Side-chain edits in a nanobody against NADH dehydrogenase 1 alpha subcomplex assembly factor 3

The site on this target posed a problem of mixed chemistry. Nonpolar side chains from a strand and a short helix lay among loops carrying polar and charged groups, so a binder had to cover greasy surface without leaving buried polar atoms unpaired. The target was NADH dehydrogenase [ubiquinone] 1 alpha subcomplex assembly factor 3 from Pseudomonadota, possibly a single domain of it, and the binder was a 113-residue nanobody. All structures were modeled, and every effect on binding was predicted from them rather than measured.

Target sequence: MELTQEINSDRPMIQSYDASGVTVSGRLFAESFILMPHDTYPQIWAIEKFQDISTDVLDALFCTPWEALLLGTGSEHHLPGPDLLKLMARRNRTIDFMPSRSACATFNLLSMDRREVATAVILPLGH

Starting nanobody: QVQLQESGGGLVQAGGSLRLSCAASGNIFSNFVMGWYRQAPGKEREFVAAINYYGSTNYADSVKGRFTISRDNAKNTVYLQMNSLKPEDTAVYYCASVFAAYWGQGTQVTVSS

Co-folded model of the target and the binder:
């Protein structure tokens, strides 16, 4: 019995995501947030746009435990620049960058597949 | 709502030590990445150290080997042990929830030569 259900009870799921925001654990988030695999509730992430992502911001994400981290770049797709790429190489770990809508959907899929997945999502999602 | 209060600052001679404390009150401390930042007069606020729930840490290069961050999750408290202090460490030190940008009021650390 426990082998078939244990992961769902310990993991947050993104219940909905649209132009008004993202709903996690019955709470609407209209600002950027982080959702860790061990958390039952997300943390507020004080990031408003992709340009706010510095090496210090990204390095803080490496201080947290995850096997895969999905970074939602907002309404549009953004790629990491040279400084962020160098940091990931130094850490010998990668963060997957994608539009925030894609991050929400992919997080749910990987979490349902019992992956140790985290997501850091920039809002708003756009229209 | 999270409230953060620093303590333990003061005046110390170069080469000395101080231990800063940050007590969190309010709703949620577990799962937060907690950190210390500092701001010297006329300078931008800079990162000092961070610690996650499991005790994994990260440090600015300028403080590695001299400063140690730790946390006591049962007391909702984060500590910064500062050893081998230098006049360049003089600043107001702020406790923060790193991702959510909740900040304490700050505590002054002054290192005299």
């Amino acid at each position: 019995m426990e082998l078939t259900q244990e992961i769902n009870s310990d993991r947050p799921m993104i219940q909905s995501y649209d132009a008004s925001g993202v709903t996690v654990s019955g709470r609407l988030f209209a600002e950027s947030f982080i959702l860790m695999p061990h958390d039952t509730y997300p943390q507020i992430w004080a990031i408003e746009k992709f340009q706010d992502i510095s090496t210090d911001v990204l390095d803080a994400l490496f201080c947290t435990p995850w096997e895969a981290l999905l970074l939602g770049t907002g309404s549009e797709h953004h790629l990491p620049g040279p400084d962020l790429l160098k940091l990931m190489a130094r850490r010998n770990r990668t963060i997957d960058f994608m539009p925030s809508r894609s991050a929400c959907a992919t997080f749910n899929l990987l979490s349902m597949d019992r992956r140790e997945v985290a997501t850091a999502v920039i809002l708003p999602l756009g229209h | 709502q999270v409230q953060l209060q620093e303590s333990g600052g003061g005046l110390v001679q170069a080469g000395g030590s101080l231990r800063l404390s940050c007590a969190a009150s309010g709703n949620i401390f577990s799962n937060f990445v907690m950190g210390w930042y500092r701001q010297a007069p006329g300078k931008e606020r800079e990162f000092v150290a961070a610690i996650n729930y499991y005790g994994s840490t990260n440090y600015a290069d300028s403080v590695k080997g001299r400063f140690t961050i730790s946390r006591d999750n049962a007391k909702n408290t984060v500590y910064l042990q500062m050893n081998s202090l230098k006049p360049e460490d003089t600043a107001v030190y702020y406790c923060a929830s790193v991702f959510a940008a909740y900040w304490g009021q700050g505590t002054q650390v002054t290192v005299s030569s």

Residues were numbered sequentially along each chain, without an antibody numbering scheme. Each mutant was made from the working design, the best sequence up to that point, and compared with it. The starting nanobody could not be placed reliably on the target.

Tyr102Gly, in the binder's third binding loop (CDR3), was predicted to be unfavorable for binding. It removed an aromatic ring and loosened the backbone, but neither version settled into a dependable position, so no contact could account for the loss.

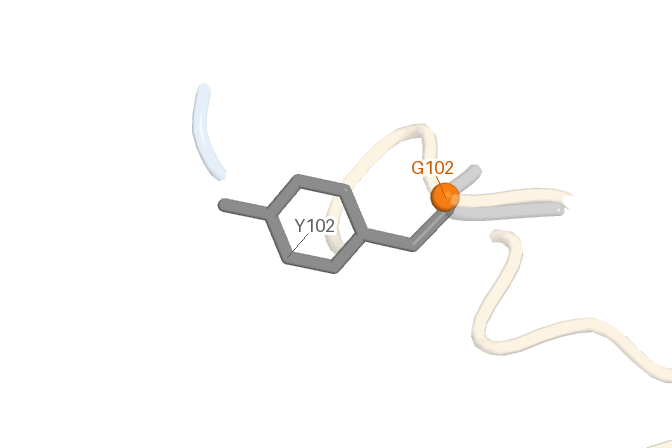
Tyr102Gly, with the old binder overlaid on the new pose, the old side chain gray and the new residue orange; target residues, blue in the close-ups, are too distant to appear here. Each close-up shows one of several predicted models, with close polar atoms joined by dashes; the description keeps to bonds found in a majority of the models.

Against the working design, Asn31Ser in CDR1 likely lost on binding. A shorter hydroxyl side chain replaced the amide, and placement on the target remained uncertain.

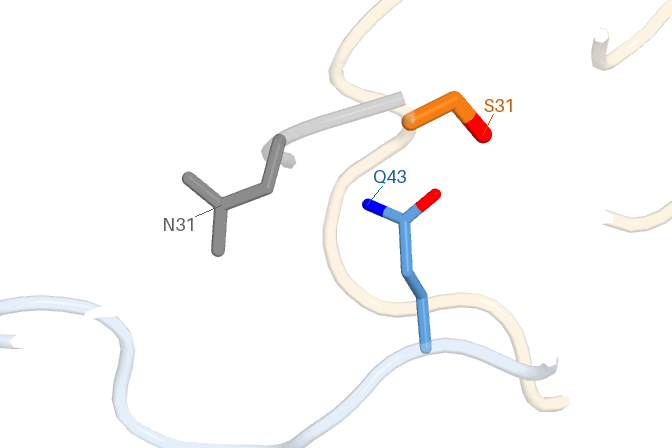
Asn31Ser near target Gln43, with the old binder overlaid on the new pose.

According to the prediction, Phe32Trp, Tyr54Leu and Phe99Leu together made the binder worse at holding the target. With one edit in each CDR and no trustworthy binding geometry, the loss could not be assigned to any of them.

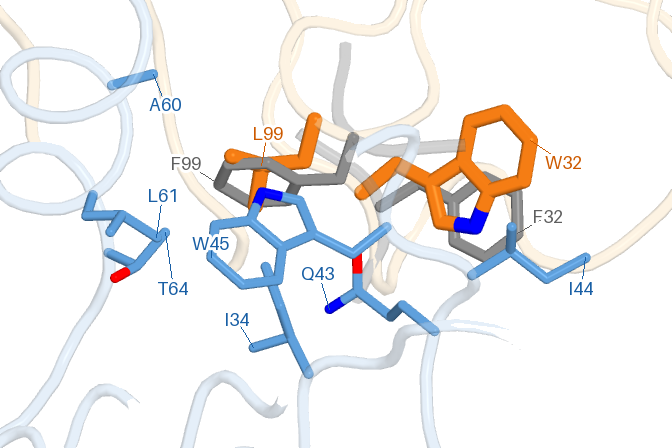
Phe99Leu and Phe32Trp with target residues including Ile34, Gln43, Trp45 and Leu61.

In the Tyr54Arg mutant, the computed bond with the target was about as strong as in the working design. Trading this CDR2 ring for a flexible cation left the binder's position unresolved, and the edit was not kept.

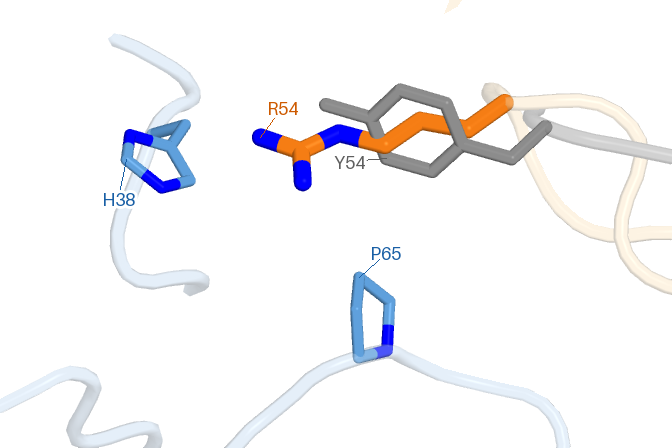
Tyr54Arg with target His38 and Pro65.

Relative to the working design, Ala101Pro weakened the predicted association. Proline restricts the backbone and removes an amide hydrogen, which may not have suited CDR3, although there were no reliable contacts to support this.

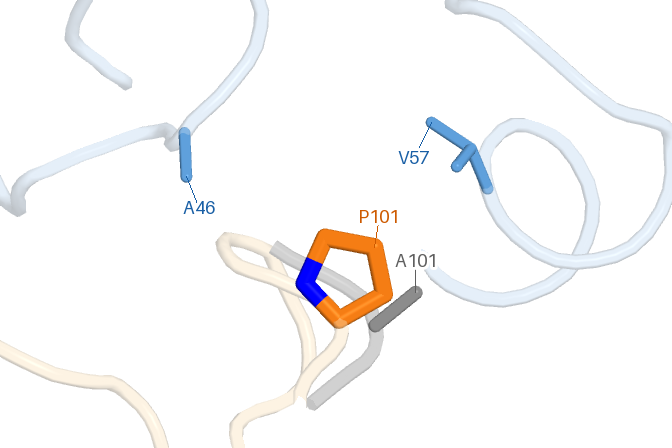
Ala101Pro near target Ala46 and Val57, with the old binder overlaid on the new pose.

The Phe99Ser mutant was expected to bind more weakly than the working design. Its placement was also uncertain, but this single edit suggested that the large nonpolar side chain in CDR3 was useful.

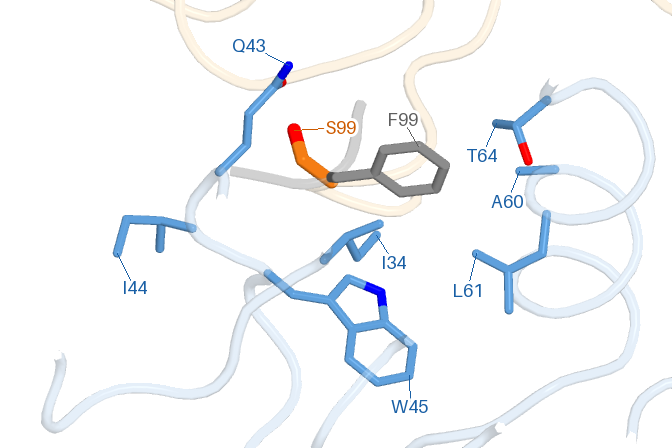
Phe99Ser with target residues including Ile34, Trp45, Ala60 and Leu61.

The combination of Val33Pro, Tyr54Gly and Phe99Tyr was unfavorable for predicted binding. It stiffened CDR1, removed a ring from CDR2 and added a hydroxyl to CDR3. No convincing complex emerged, the effects could not be separated, and the starting sequence remained the working design.

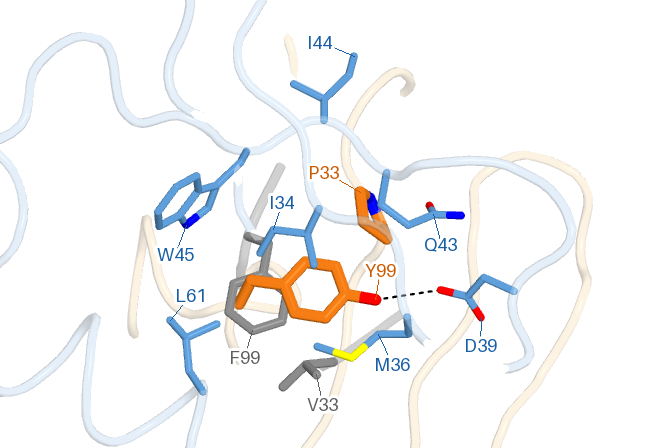
Phe99Tyr and Val33Pro with target residues including Ile34, Met36, Gln43 and Trp45.

Against the working design, Asn52Ser in CDR2 likely won on binding, and it was carried forward. The nanobody now took up a defined position, with its Asn31 against the target's Tyr41 and its Phe99 against the target's Trp45. Ser52 itself made no consistent contact, so the benefit was probably indirect, perhaps because a smaller side chain let the loop approach more easily.

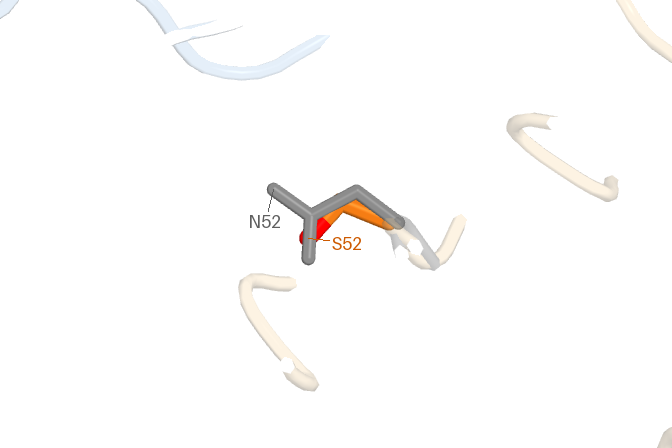
Asn52Ser, with the old binder overlaid on the new pose and no target residue near enough to be drawn.

According to the prediction, Asn31Phe made the binder worse at holding the target. Asn31 had hydrogen-bonded to the backbone of the target's Tyr41 and Pro42 while resting against Tyr41. A phenyl ring cannot make those bonds, and the mutant no longer had a dependable position.

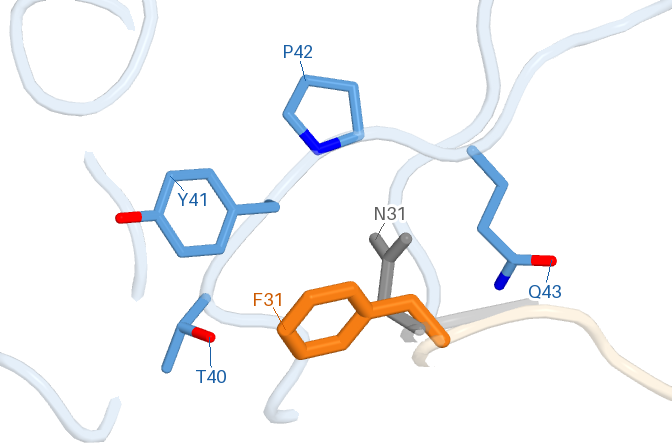
Asn31Phe with target Thr40, Tyr41, Pro42 and Gln43.

In the Asn31His mutant, the modeled bond with the target was weaker than in the working design. Histidine can form hydrogen bonds, yet the defined placement was again lost. Since serine had also fared worse earlier, the position appeared to need the size and shape of asparagine as well as polarity.

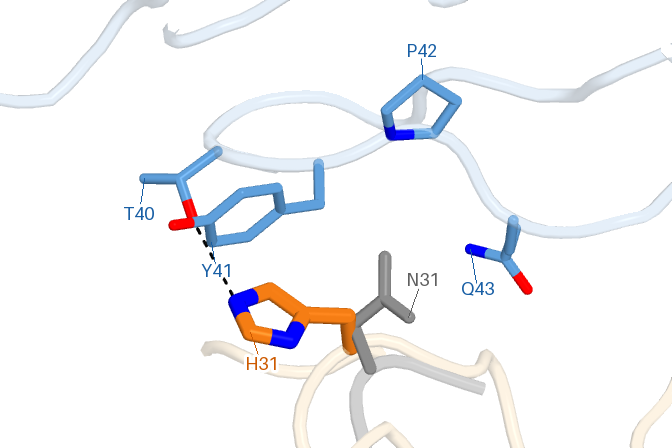
Asn31His with target Thr40, Tyr41, Pro42 and Gln43.

Relative to the working design, Phe32Ala, Tyr53His and Tyr54Gly together greatly strengthened the predicted association, and all three were kept. In the binder, Phe32 had leaned on the target's Gln43, which Ala32 only grazed. Tyr53 had lacked a consistent partner, whereas His53 brushed the target's Asp39. Tyr54 had lain against the target's His38 and Asp39, and Gly54 instead hydrogen-bonded to Asp39 through its backbone.

The interface shifted elsewhere too. The binder's Ser52, Asn58 and Val98 gained contact with the target's Met36, Pro65 and Ala60, respectively. Binder Asn31 lost its hydrogen bond to target Tyr41, and binder Phe99 gave up both its contact with target Trp45 and a backbone hydrogen bond to target Ala46. Removing aromatic bulk plausibly let the nanobody reseat itself, but no edit could be credited alone, and Tyr54Gly had earlier been part of a losing combination.

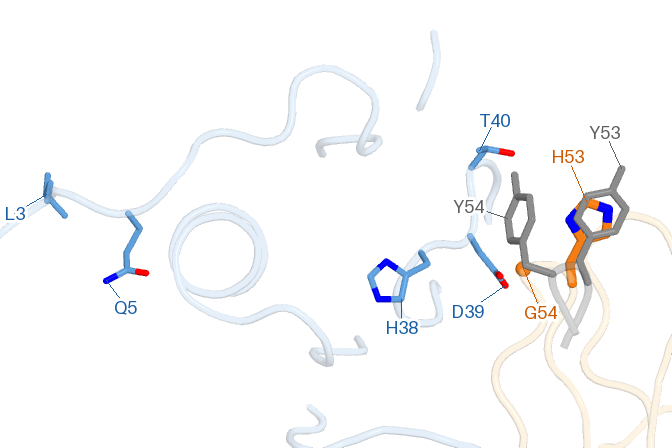
Tyr54Gly and Tyr53His with target residues including His38, Asp39 and Thr40.

The Phe29Asp mutant was predicted to bind far more strongly than the working design, and it took that design's place. Phe29 in CDR1 had made no lasting contact. Asp29 lay against the target's Gln43 and hydrogen-bonded to the backbone of its Ile44, while binder Asn31 also gained contact with Gln43. A carboxylate is a good acceptor for a backbone amide hydrogen, and it probably anchored this edge of the interface.

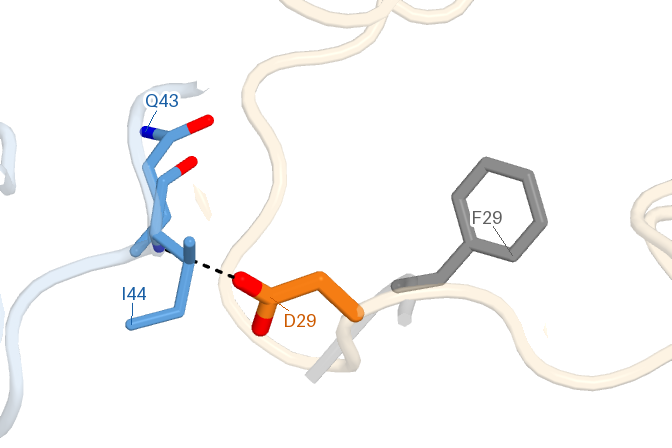
Phe29Asp with target Gln43 and Ile44.

Ser56His in CDR2 was roughly neutral for computed binding and was not adopted. Ser56 had touched the target's Pro65, and histidine kept that contact while also reaching the target's His38. The extra surface brought no evident benefit.

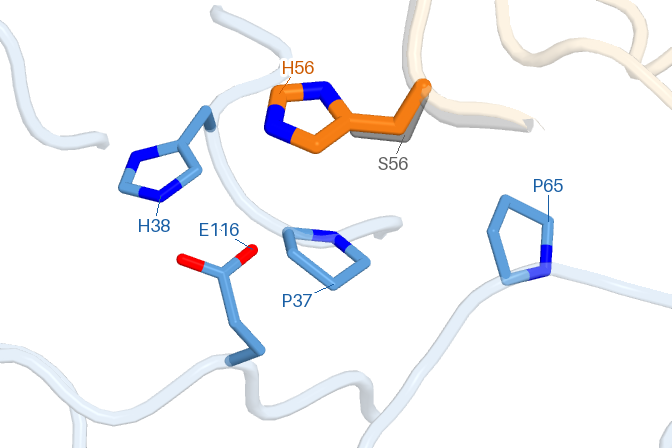
Ser56His with target Pro37, His38, Pro65 and Glu116.

Against the working design, Ser52Leu, His53Tyr and Asn58Thr together likely lost heavily on binding. Leu52 met the target's Pro65 in place of Met36, and Tyr53 lost the light touch on its Asp39. Asn58 had hydrogen-bonded to the backbone of target Cys63 and lain along Cys63, Thr64 and Pro65, whereas Thr58 kept only a contact with Cys63.

The binder's Asp29, Val33 and Gly54 also lost their links to the target's Gln43, Met36 and Asp39, respectively. Meanwhile, the earlier bonds of binder Asn31 to target Tyr41 and of binder Phe99 to target Ala46 returned, along with the Trp45 contact. This suggested a slide back toward the older seating, though the responsible edit was not isolated.

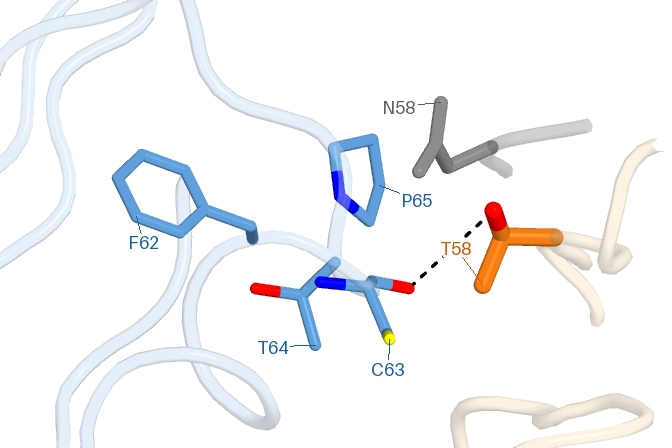
Asn58Thr with target Phe62, Cys63, Thr64 and Pro65.

According to the prediction, Gly54Trp made the binder much worse at holding the target. Tryptophan rested on the target's His38 and hydrogen-bonded to its backbone, but the bond to target Asp39 disappeared. Binder Asp29 lost target Gln43 and Ile44, binder Val33 left target Met36, and the older contacts of Asn31 and Phe99 reappeared. The newer seating apparently left no room for a large ring here.

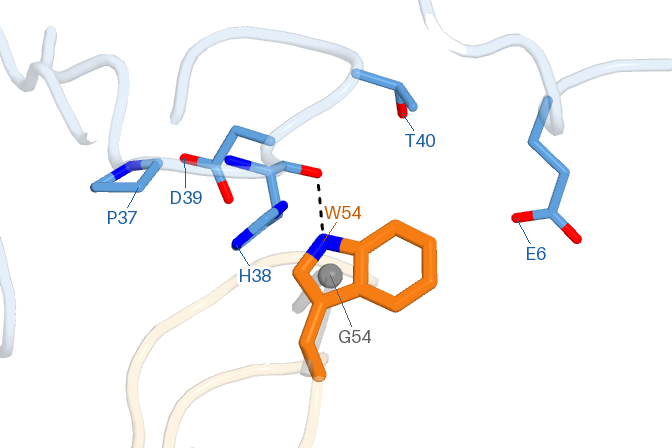
Gly54Trp with target residues including Pro37, His38 and Asp39.

In the Val33Ser mutant, the predicted bond with the target was weaker than in the working design. Val33 in CDR1 had nestled against the target's Met36 and Thr64, with its backbone hydrogen-bonded to target Gln43. Serine kept that bond and added another to Gln43, and binder Asn58 gained one to the backbone of target Phe62. The Met36 and Thr64 contacts were lost, however, so nonpolar fit seemed to be worth more here than added hydrogen bonds.

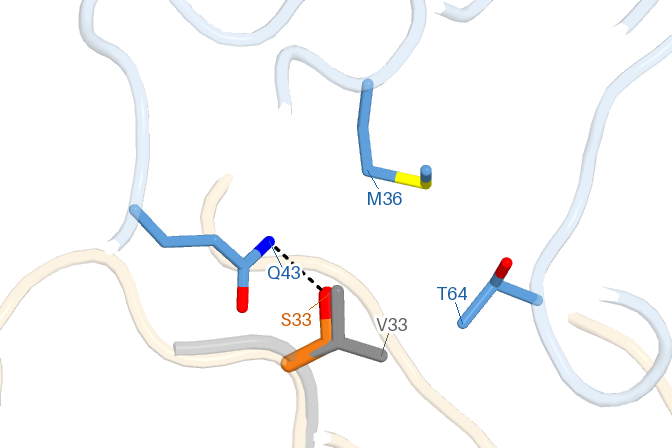
Val33Ser with target Met36, Gln43 and Thr64.

Relative to the working design, Ser56Arg did not appreciably alter the computed association and was not kept. Arginine retained the contact with the target's Pro65, touched and hydrogen-bonded to its His38, and formed a salt bridge with its Glu116. As with histidine, the new interactions may merely have offset the cost of ordering and desolvating a larger polar side chain.

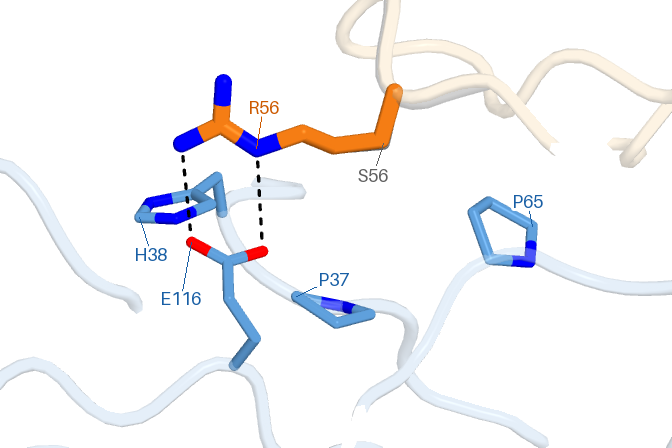
Ser56Arg with target Pro37, His38, Pro65 and Glu116.

The Ser52Trp mutant was expected to bind far more weakly than the working design. Serine had fitted against the target's Met36, whereas tryptophan lay against its Asp39. Binder Asp29 lost contact with target Gln43, binder Asn31 with target Tyr41 and Gln43, and Phe99 returned to the target's Trp45 and Ala46. Together with the asparagine and leucine results, this pointed to a space suited only to a small residue.

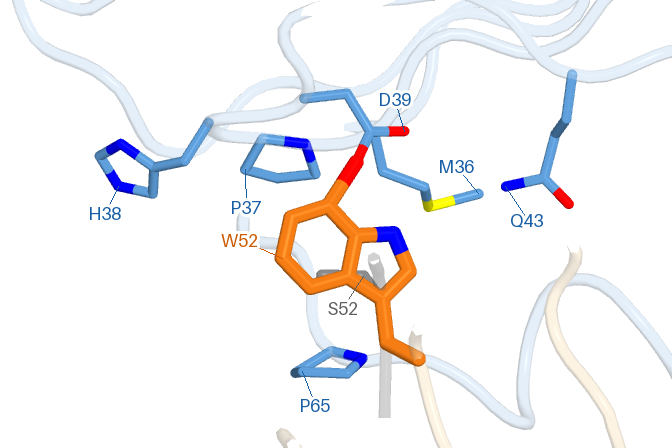
Ser52Trp with target residues including Met36, His38, Asp39 and Pro65.

Val98Tyr in CDR3 was strongly unfavorable for predicted binding. Valine had sat against Ala60 in the target's helix, while tyrosine reached the target's Cys63 and Thr64 instead. Binder Asn58 lost target Thr64 and binder Phe99 lost target Met36, suggesting that the ring crowded out existing contacts.

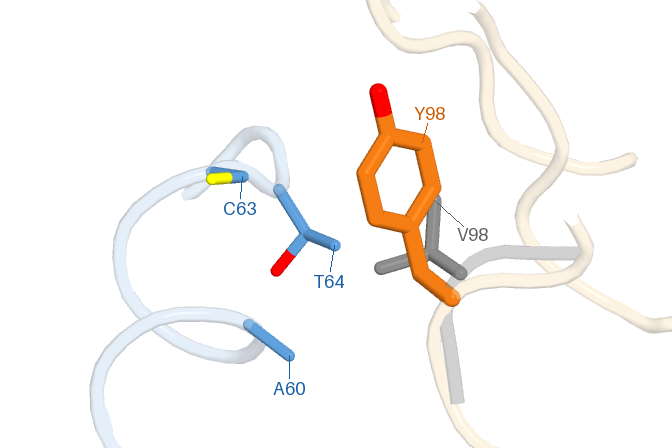
Val98Tyr with target Ala60, Cys63 and Thr64.

The best design overall therefore carried Phe29Asp, Phe32Ala, Asn52Ser, Tyr53His and Tyr54Gly. Its interface was modeled with confidence, and its predicted binding was far better than that of the starting nanobody.

Final nanobody: QVQLQESGGGLVQAGGSLRLSCAASGNIDSNAVMGWYRQAPGKEREFVAAISHGGSTNYADSVKGRFTISRDNAKNTVYLQMNSLKPEDTAVYYCASVFAAYWGQGTQVTVSS

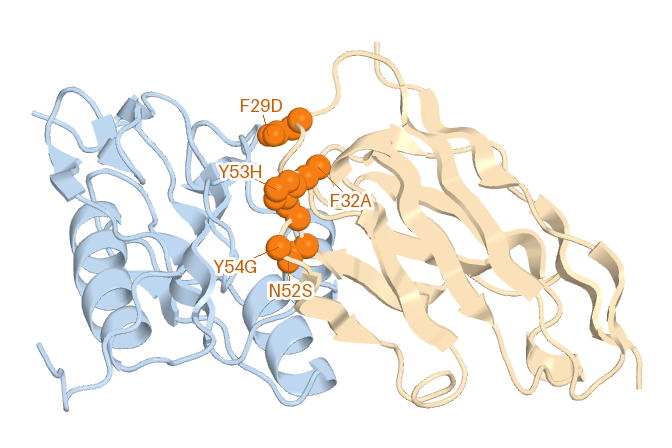
The whole final complex, with the target pale blue, the binder pale orange and the side chains that differ from the start as orange spheres.

The predictions favored a nonpolar center held by polar edges. At the center, binder Phe99 lay among the target's Ile34, Met36, Gln43, Ala60, Leu61 and Thr64, flanked by compact valines at binder positions 33 and 98. Framework Tyr37 and Phe47 covered target Cys63, although neither was varied. At the edges, the models favored aspartate at binder position 29 for the target's Ile44 backbone and asparagine at 31 beside its Tyr41 and Gln43. Binder Asn58 bonded to the target's Cys63 backbone, but was never changed alone.

Small residues were favored in CDR2, with serine at 52 against target Met36 and glycine at 54 beside target Asp39, while position 56 tolerated larger polar side chains without gain. The predictions argued against large rings at binder positions 52, 54 and 98, against replacing Asn31, and against trading the nonpolar side chains at 33 or 99 for serine.